# Designing a minibinder for glutaredoxin arsenate reductase

The target is glutaredoxin arsenate reductase: MQPKTRVLFLCTGNSCRSQMAEGFARALRPHDIEAFSAGVVRHGLNPLAVRTMAEAGVDISGQASKTVEELPMQEFDVIVTLCGHANENCPYFPGKARRVHAGFDDPPALARDARTEEEALGHYRRVRDEIKAFVLGFPGASAGGGGTD

The starting minibinder is: QNLVERVMKNILENEYVEKADSEEEFRKAVLENIKDYGIVFEKNPKKKKYAKELLEYYEKHYDEMLKEWLKKLKARQ

Backbone model:
């Protein structure tokens, strides 16, 4: 049995995108990914992220917004940054981990101009689905697949 | 440990709650968060009771939460 790949998902406030990624990795990749998330600051777990993840069958209501200093360990195999724009203050996490940048739009920022709750939720749903696809396609510890029969 | 306490901590750390500029704005932002979590809890049979418990926790601890928020408001000014 292969050990799990320990993956850290990072965004600025750890309120939406990195929480969605952690949620999907735990729900869809429990056998090969050990998932964590953090940010530069705590902006609290976003309630619309909780609602839209629940629509997709993943309950993240028990997850917590946290800073990188609050993580239970400081070594990871892969660090994924989810910040989508140059003006975002995306955290840097030191160490020897492989680094992946997979920028996504920030649903709270997109929703500021929404005129209805349904329009706001649409931004969360789109980014949720993009992050789900990213997590499902994320390479595991054994990139390249296994042997053939 | 308690899920209600963890959720309330997330709510009180929410950017819009922390940046509220009046007690009325603070109260409205917290209650909006409670409503959103409640929608999720009501749909999950194992967590349905927490919708009511979260609101009860808010009502019981409001004065404490307001006092702590007022300290943060004064620190920003």
């Amino acid at each position: 049995m292969q050990p799990k790949t320990r993956v850290l998902f990072l965004c600025t406030g750890n309120s939406c995108r990195s929480q969605m990624a952690e949620g999907f990795a735990r729900a869809l990749r429990p056998h090969d990914i050990e998932a964590f998330s953090a940010g530069v600051v705590r902006h609290g777990l976003n309630p619309l992220a909780v609602r839209t993840m629940a629509e997709a069958g993943v309950d993240i209501s028990g997850q917590a917004s946290k800073t990188v200093e609050e993580l239970p360990m400081q070594e990871f195999d892969v660090i994924v940054t989810l910040c989508g724009h140059a003006n975002e203050n995306c955290p840097y996490f030191p160490g020897k981990a492989r680094r992946v940048h997979a920028g996504f739009d920030d649903p709270p920022a997109l929703a500021r101009d929404a005129r209805t709750e349904e329009e706001a939720l649409g931004h969360y749903r789109r980014v949720r689905d993009e992050i789900k696809a990213f997590v499902l396609g994320f390479p595991g510890a054994s990139a390249g697949g296994g042997g053939t029969d | 440990q308690n899920l209600v306490e963890r959720v309330m901590k997330n709510i009180l750390e929410n950017e819009y709650v922390e940046k509220a500029d009046s007690e009325e704005e603070f109260r409205k932002a917290v209650l909006e968060n409670i409503k959103d979590y409640g929608i999720v809890f009501e749909k999950n049979p194992k967590k349905k009771k927490y919708a009511k418990e979260l609101l009860e926790y808010y009502e019981k601890h409001y004065d404490e939460m307001l006092k702590e928020w007022l300290k943060k408001l004064k620190a920003r000014q």

All structures and outcomes described here are computed, and none has been measured.

## Helices 1 and 3 of the binder

What happens when the binder takes Asn10Thr, Glu13Thr and Tyr37Ile? The variant ranks far lower than the starting design, which remains the template, the best design so far. In the template, Asn10 hydrogen-bonds to the target's backbone at Leu45, Gln63 and Ser65, and Glu13 forms a salt bridge with target Arg42. Tyr37, on helix 3, also bonds to the Leu45 backbone and rests against the target's Pro47, Val50 and Ser61. The shorter replacements probably cannot reproduce these links, and the variant has no reliable docked position.

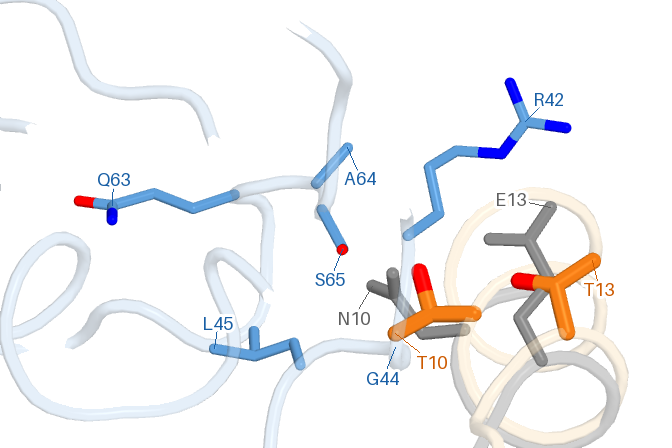
Asn10Thr and Glu13Thr on the template's pose near target Arg42, Leu45, Gln63 and Ser65, with old side chains gray, new ones orange and target residues blue. In every panel, a dashed line is a polar contact in that particular model; a bond that most other predictions lack is treated as absent in the text.

How does the binder fare with Leu3Val and Asp36Leu? It underperforms badly in silico, and its placement becomes uncertain. Leu3, on helix 1, only grazes the target's Ser61 and Gly62. Asp36, on helix 3, lies against target Pro47 and pairs with Arg51, although it is also near the like-charged Glu117. Leucine removes that repulsion but offers neither charged neighbor a polar partner, which may be the greater cost.

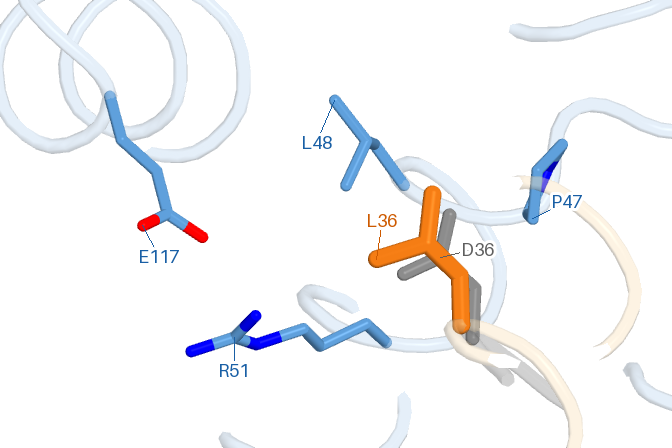
Asp36Leu beside target Pro47, Leu48, Arg51 and Glu117.

What do Asn10Tyr and Ile39Asn do together? They are predicted to impair binding severely, and no dependable pose emerges. A tyrosine ring is probably too bulky for the spot where Asn10's small amide bonds to the target's backbone. On helix 3, asparagine gives up the nonpolar surface that Ile39 lays against target Arg51. Either loss could matter.

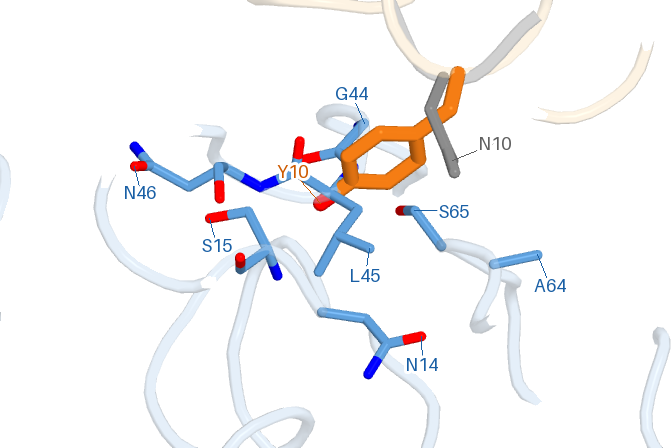
Asn10Tyr on the template's pose, near target Gly44, Leu45, Asn46 and Ser65.

Where do Leu3Thr, Lys9Asp and Val40Gln leave the design? It comes out far behind in the prediction, without a settled binding position. Lys9, on helix 1, sits near the target's positive Arg42, so aspartate might be expected to help. Any such benefit may be outweighed at Val40, where a polar glutamine replaces a compact hydrophobic contact with target Val50, Arg51 and Ala54. Leu3 contributes little direct contact.

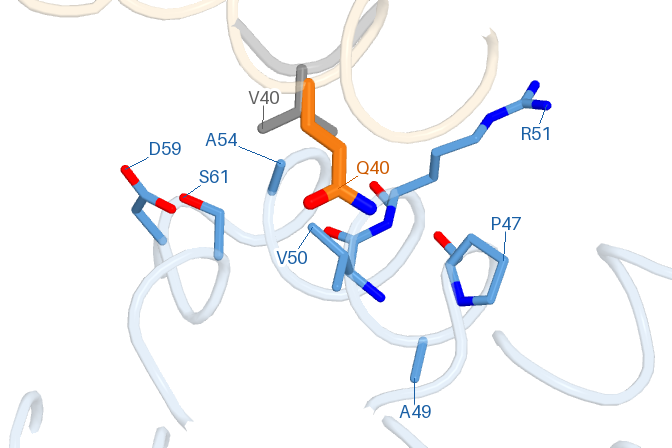
Val40Gln on the template's pose, near target Val50, Arg51 and Ala54.

What is the effect of Asn14Thr, Tyr37Ile and Lys47His? The modelled interface deteriorates sharply, and the binder cannot be placed with confidence. Its loop residue Asn14 only brushes the target, but Lys47, in another loop, makes a salt bridge with target Asp59 and a hydrogen bond to Ser61. Histidine is shorter and mostly uncharged, so it probably cannot do the same. Isoleucine again lacks Tyr37's ring and hydroxyl.

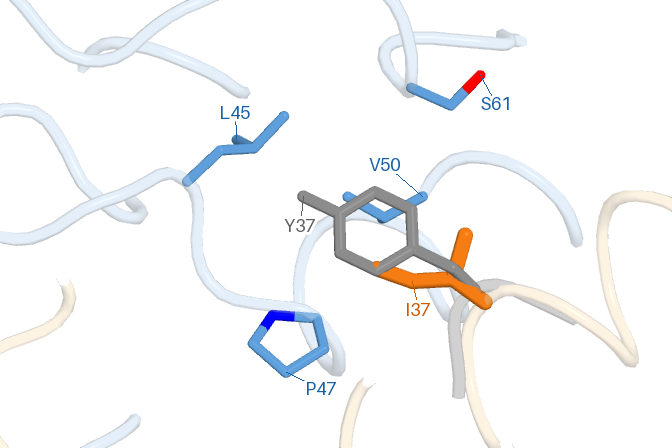
Tyr37Ile on the template's pose, near target Leu45, Pro47, Val50 and Ser61.

## Helix 3 and its neighbors

How does a variant with Glu18Gln, Glu32Arg and Asp36Gln compare? It outperforms the template in silico and replaces it, so all three mutations are carried forward. Binder positions 18 and 32 make no lasting target contact before or after. Gln36 trades aspartate's salt bridge for hydrogen bonds to both target Arg51 and Glu117, while resting on Pro47 and Leu48.

A neutral amide can accept a hydrogen bond from arginine and donate one to glutamate, which plausibly suits this mixed-charge patch, though the mutation is not tested alone. The gain comes even though binder Tyr37 loses its packing on target Ser61, and binder Val40 its packing on target Ala54.

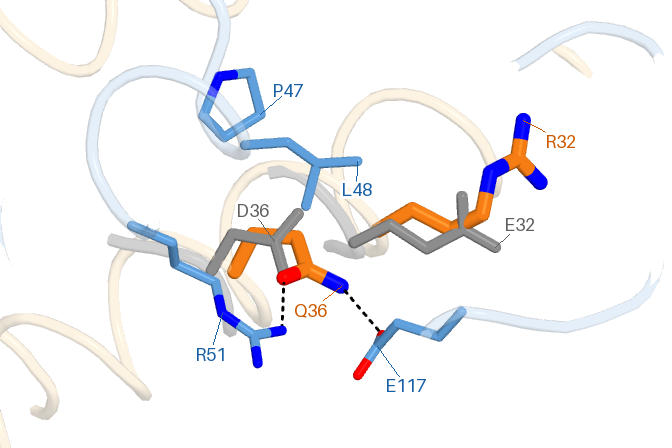
Asp36Gln and Glu32Arg, with target Pro47, Leu48, Arg51 and Glu117.

What follows from adding Ala20Pro and Phe41Leu? The variant ranks much lower than the new template and has no trustworthy pose. Ala20 lies in a binder loop with no steady target contact, and Phe41, on helix 3, only skims target Ser61. These contacts do not explain the drop, although proline restricts the backbone and could disturb the fold.

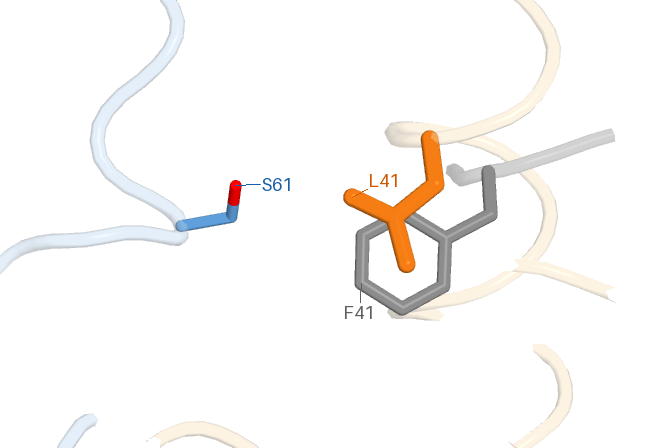
Phe41Leu beside target Ser61.

How do Lys9Tyr, Tyr37Ser and Lys47His affect the prediction? This combination falls far behind, with its docking unresolved. Tyrosine at position 9 removes a positive charge near target Arg42, but histidine again puts the salt bridge to target Asp59 at risk. Serine keeps a hydroxyl at position 37, yet is probably too short to reach the target's Leu45 backbone or cover Pro47 and Val50.

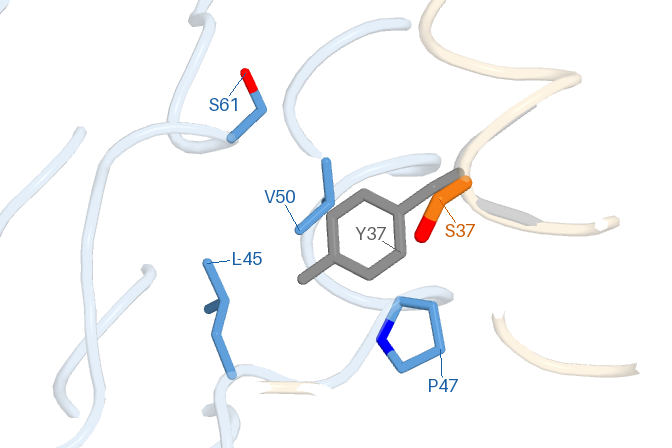
Tyr37Ser on the template's pose, near target Leu45, Pro47, Val50 and Ser61.

What about Tyr16Glu with Phe41Leu? The pair is predicted to improve binding, and this variant becomes the template. Position 16, on helix 2, has no steady target contact with either side chain, and Leu41 skims target Ser61 just as phenylalanine does. The gains appear elsewhere: binder Asn10 now lies against target Gly44, binder Asn14 forms a backbone-to-backbone hydrogen bond with target His43, and binder Val40 regains target Ala54.

The mutations may subtly adjust how the helices sit. Since Leu41 is acceptable here, suspicion for the earlier drop shifts toward Ala20Pro.

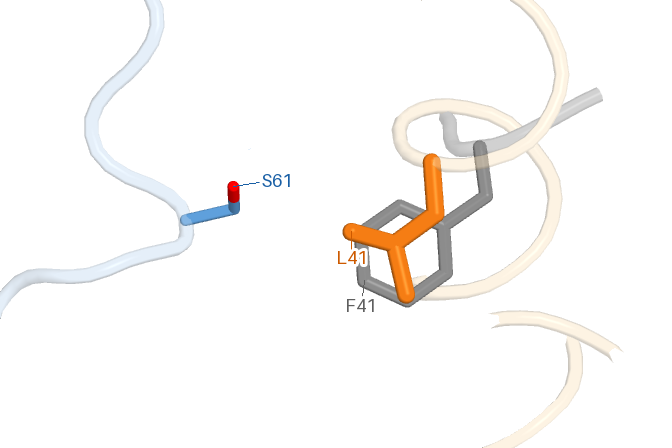
Phe41Leu with target Ser61.

## Helices 2 and 4 and the binder's loops

What comes of Ala20Pro combined with Trp69Phe? The design underperforms by a wide margin, and no clear binding position is found. Neither Ala20 nor Trp69, on helix 4, is in steady contact with the target, so the interface offers no direct explanation. A stiffer loop or a smaller aromatic ring might unsettle the binder's own structure.

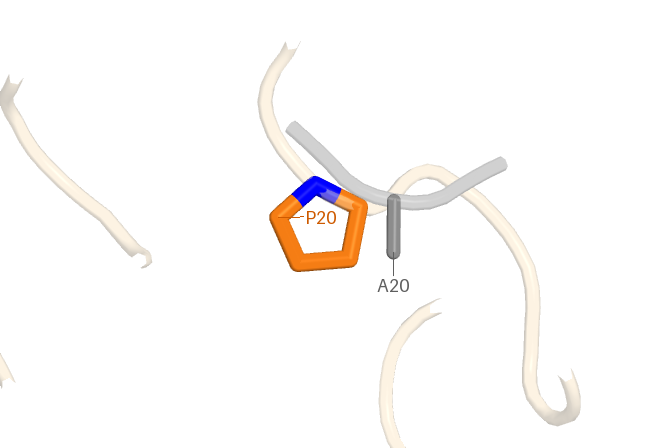
Ala20Pro on the template's pose, with no target residue close enough to draw.

Do Asn2Thr and Leu55Ile change the ranking? The variant ranks about level with the template, and neither mutation is kept. Position 2, near the binder's amino terminus, and position 55, on helix 4, have no lasting target contact before or after. Both replacements are similar in size to the originals, which may be why they are tolerated.

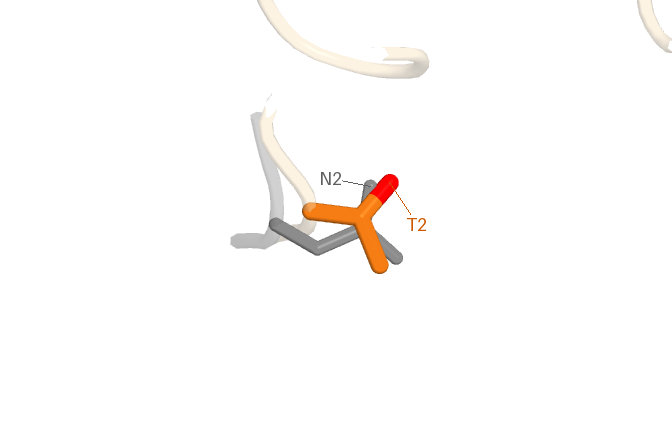
Asn2Thr, with no target residue within drawing range.

How does the design respond to Glu15Ile, Ala20Pro and Leu55Ile? The modelled interface deteriorates greatly, and the binder shifts on the target. Glu15, on helix 2, rests against target His43, a contact that isoleucine does not keep. Positions 20 and 55 remain out of contact. On helix 3, Gln36 and Ile39 both lose their packing on target Arg51, and Gln36 loses its bond to target Glu117. Leu55Ile is tolerated in the preceding variant, so the other two mutations are likelier causes.

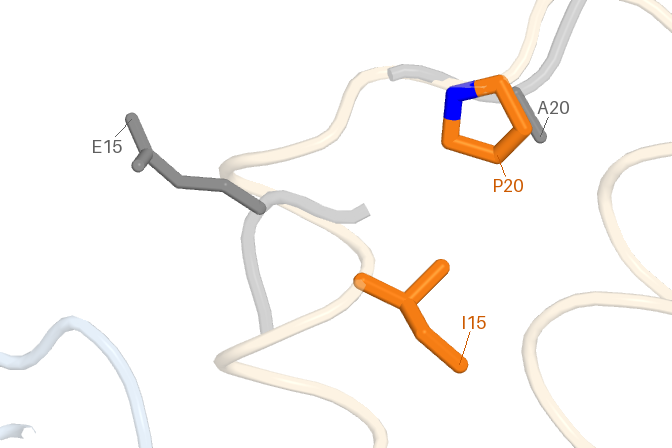
Glu15Ile and Ala20Pro, with the old binder laid onto the new pose and no target residue near enough to draw.

What results from Lys43Glu and Met65Tyr? This variant ranks far lower, and its pose moves. Neither position 43 on helix 3 nor position 65 on helix 4 contacts the target steadily in either design. The contacts leave the result unexplained, though a reversed charge or a rigid ring could alter how the binder's helices fit together.

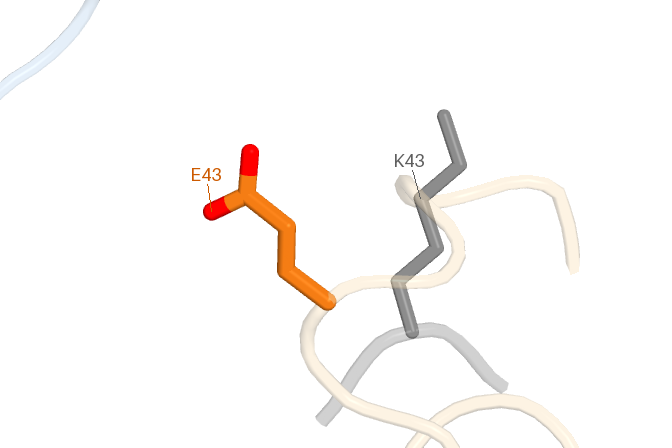
Lys43Glu, with the old binder laid onto the new pose and no target residue near enough to draw.

What if Ala20Pro, Met65Tyr and Trp69Phe come together? They are predicted to weaken binding greatly, leaving the binder without a dependable placement. None of the original residues has a steady target contact. The effect is presumably indirect, perhaps through the loop and the packing of helix 4.

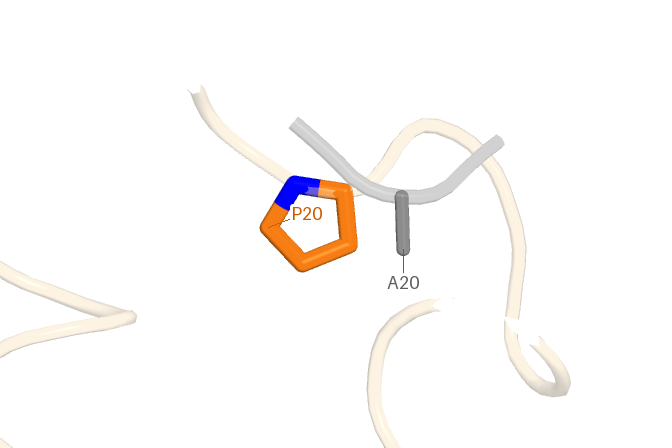
Ala20Pro on the template's pose, with no target residue in drawing range.

## Around the target's Pro47 and Arg51, and the scaffold behind

How do Gln36Asp, Tyr37Phe and Leu41His perform? They come out far behind in the prediction, with no convincing pose. Aspartate brings a negative charge back toward target Glu117, where Gln36 makes a hydrogen bond. Phenylalanine keeps the ring that covers target Pro47 and Val50 but lacks the hydroxyl for bonding to the Leu45 backbone. Histidine adds polarity at a position that only skims target Ser61. The starting design docks with Asp36, so that reversal alone probably does not explain the lost pose.

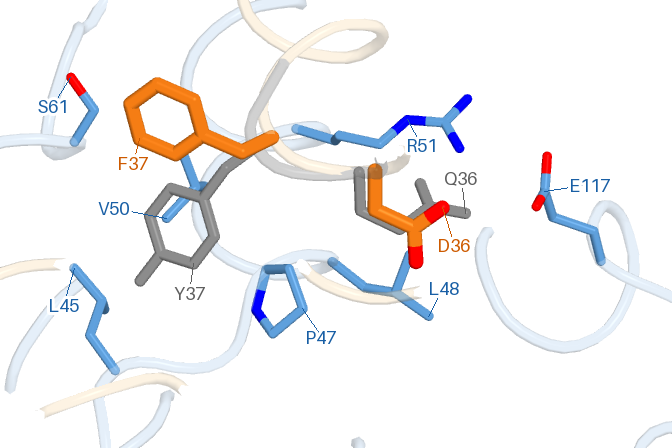
Tyr37Phe and Gln36Asp on the template's pose, near target Leu45, Pro47, Val50, Arg51 and Glu117.

What do Ala20Pro and Met65Tyr give when Trp69 is left in place? The variant underperforms heavily in silico, and its docking is uncertain. Keeping tryptophan therefore does not rescue this pair, and target contacts again give no explanation. Every variant containing Pro20 or Tyr65 ranks far lower, but neither mutation is tested alone.

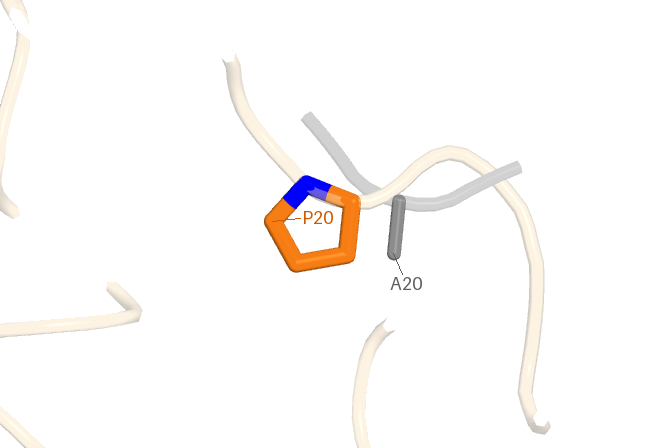
Ala20Pro laid onto the template's pose, with no target residue close enough to show.

What happens with Val4Leu and Ile39Glu? The modelled interface deteriorates markedly. Position 4, on helix 1, stays out of steady contact. Glu39 replaces isoleucine's packing on target Arg51 with a salt bridge, but it also sits near the target's negative Glu117. Meanwhile, binder Gln36 loses its hydrogen bonds to both residues and its packing on Arg51. The new salt bridge appears to compete with an existing network, at a greater cost than it repays.

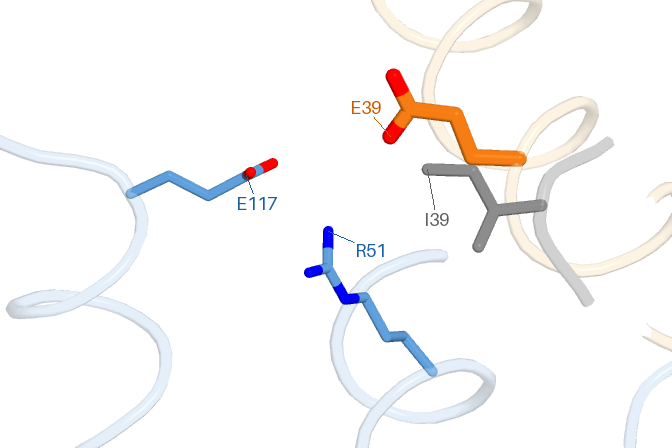
Ile39Glu beside target Arg51 and Glu117.

How does the combination of Leu3His and Val40Tyr rank? It ranks much lower, and the prediction cannot settle on a pose. Leu3 only grazes the target, whereas Val40 nestles against target Val50, Arg51 and Ala54. Tyrosine, like glutamine earlier, may be too long for that space. Both variants also change Leu3, however, so a role for that position cannot be excluded.

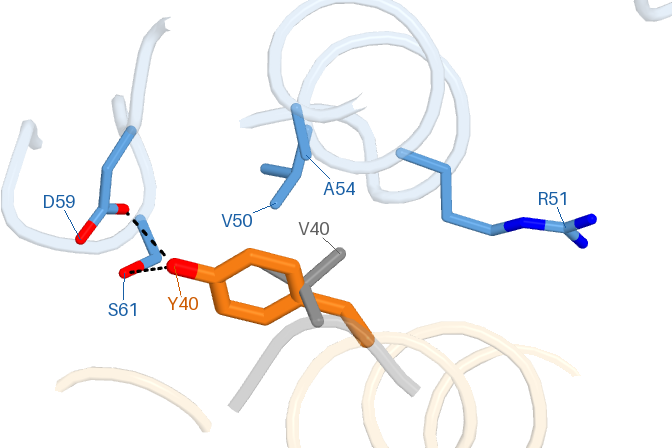
Val40Tyr near target Val50, Arg51, Ala54, Asp59 and Ser61.

What do Asn33Ile and Leu41Phe bring? The pair is predicted to impair binding substantially. Locally, little changes on helix 3: Ile33 rests on target Pro47 as asparagine does, and Phe41 still just skims target Ser61. Binder Glu15 gains a backbone hydrogen bond with target His43. On helix 1, however, Arg6 loses its packing on target Ala64, and Asn10 loses both its contact with target Gly44 and its bond to the Leu45 backbone. The mutations may reposition helix 1, at the expense of its hold on the target's loops.

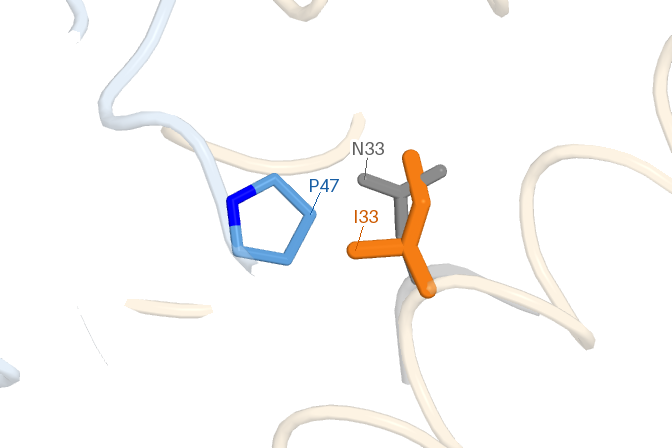
Asn33Ile beside target Pro47.

## The whole interface

The best design carries Tyr16Glu, Glu18Gln, Glu32Arg, Asp36Gln and Phe41Leu. It ranks far higher than the starting design, and its interface is predicted with confidence.

Its sequence is: QNLVERVMKNILENEEVQKADSEEEFRKAVLRNIKQYGIVLEKNPKKKKYAKELLEYYEKHYDEMLKEWLKKLKARQ

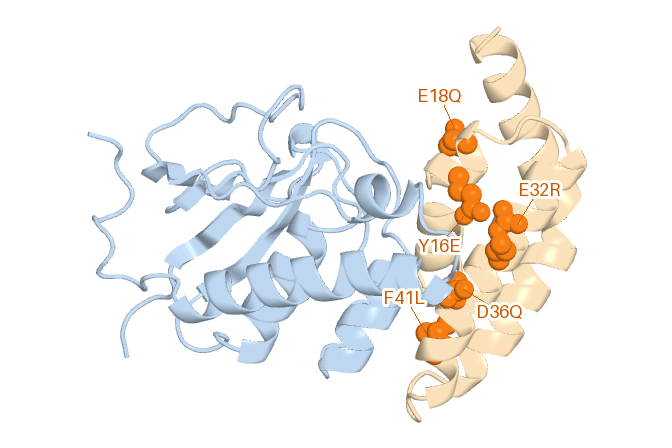
The final complex, with the target pale blue, the binder pale orange and side chains that differ from the start as orange spheres.

Along the target's loops, the predictions favor polar side chains with the right reach. Binder Asn10 supplies a small amide for the backbone of target Leu45, Gln63 and Ser65, and binder Arg6 bonds to the backbone of target Gly62. The binder's Glu13 pairs with target Arg42, its Asn14 and Glu15 meet target His43, and its Asn44 and Lys47 engage target Asp59.

Against the target's helix, they favor Tyr37, with a ring for target Pro47 and Val50 and a hydroxyl for the Leu45 backbone. Beside it, binder Asn33 rests on target Pro47, while Ile39 and the compact Val40 provide hydrophobic packing around target Arg51. A neutral Gln36 serves both Arg51 and Glu117 on the target.

The predictions argue against negative charge near target Glu117, leucine at binder position 36, longer side chains at 40, and replacing Asn10, Tyr37 or Lys47. They also advise caution with Pro20 and Tyr65, away from the contact face. Because every variant combines mutations, each of these preferences is an inference about the individual position.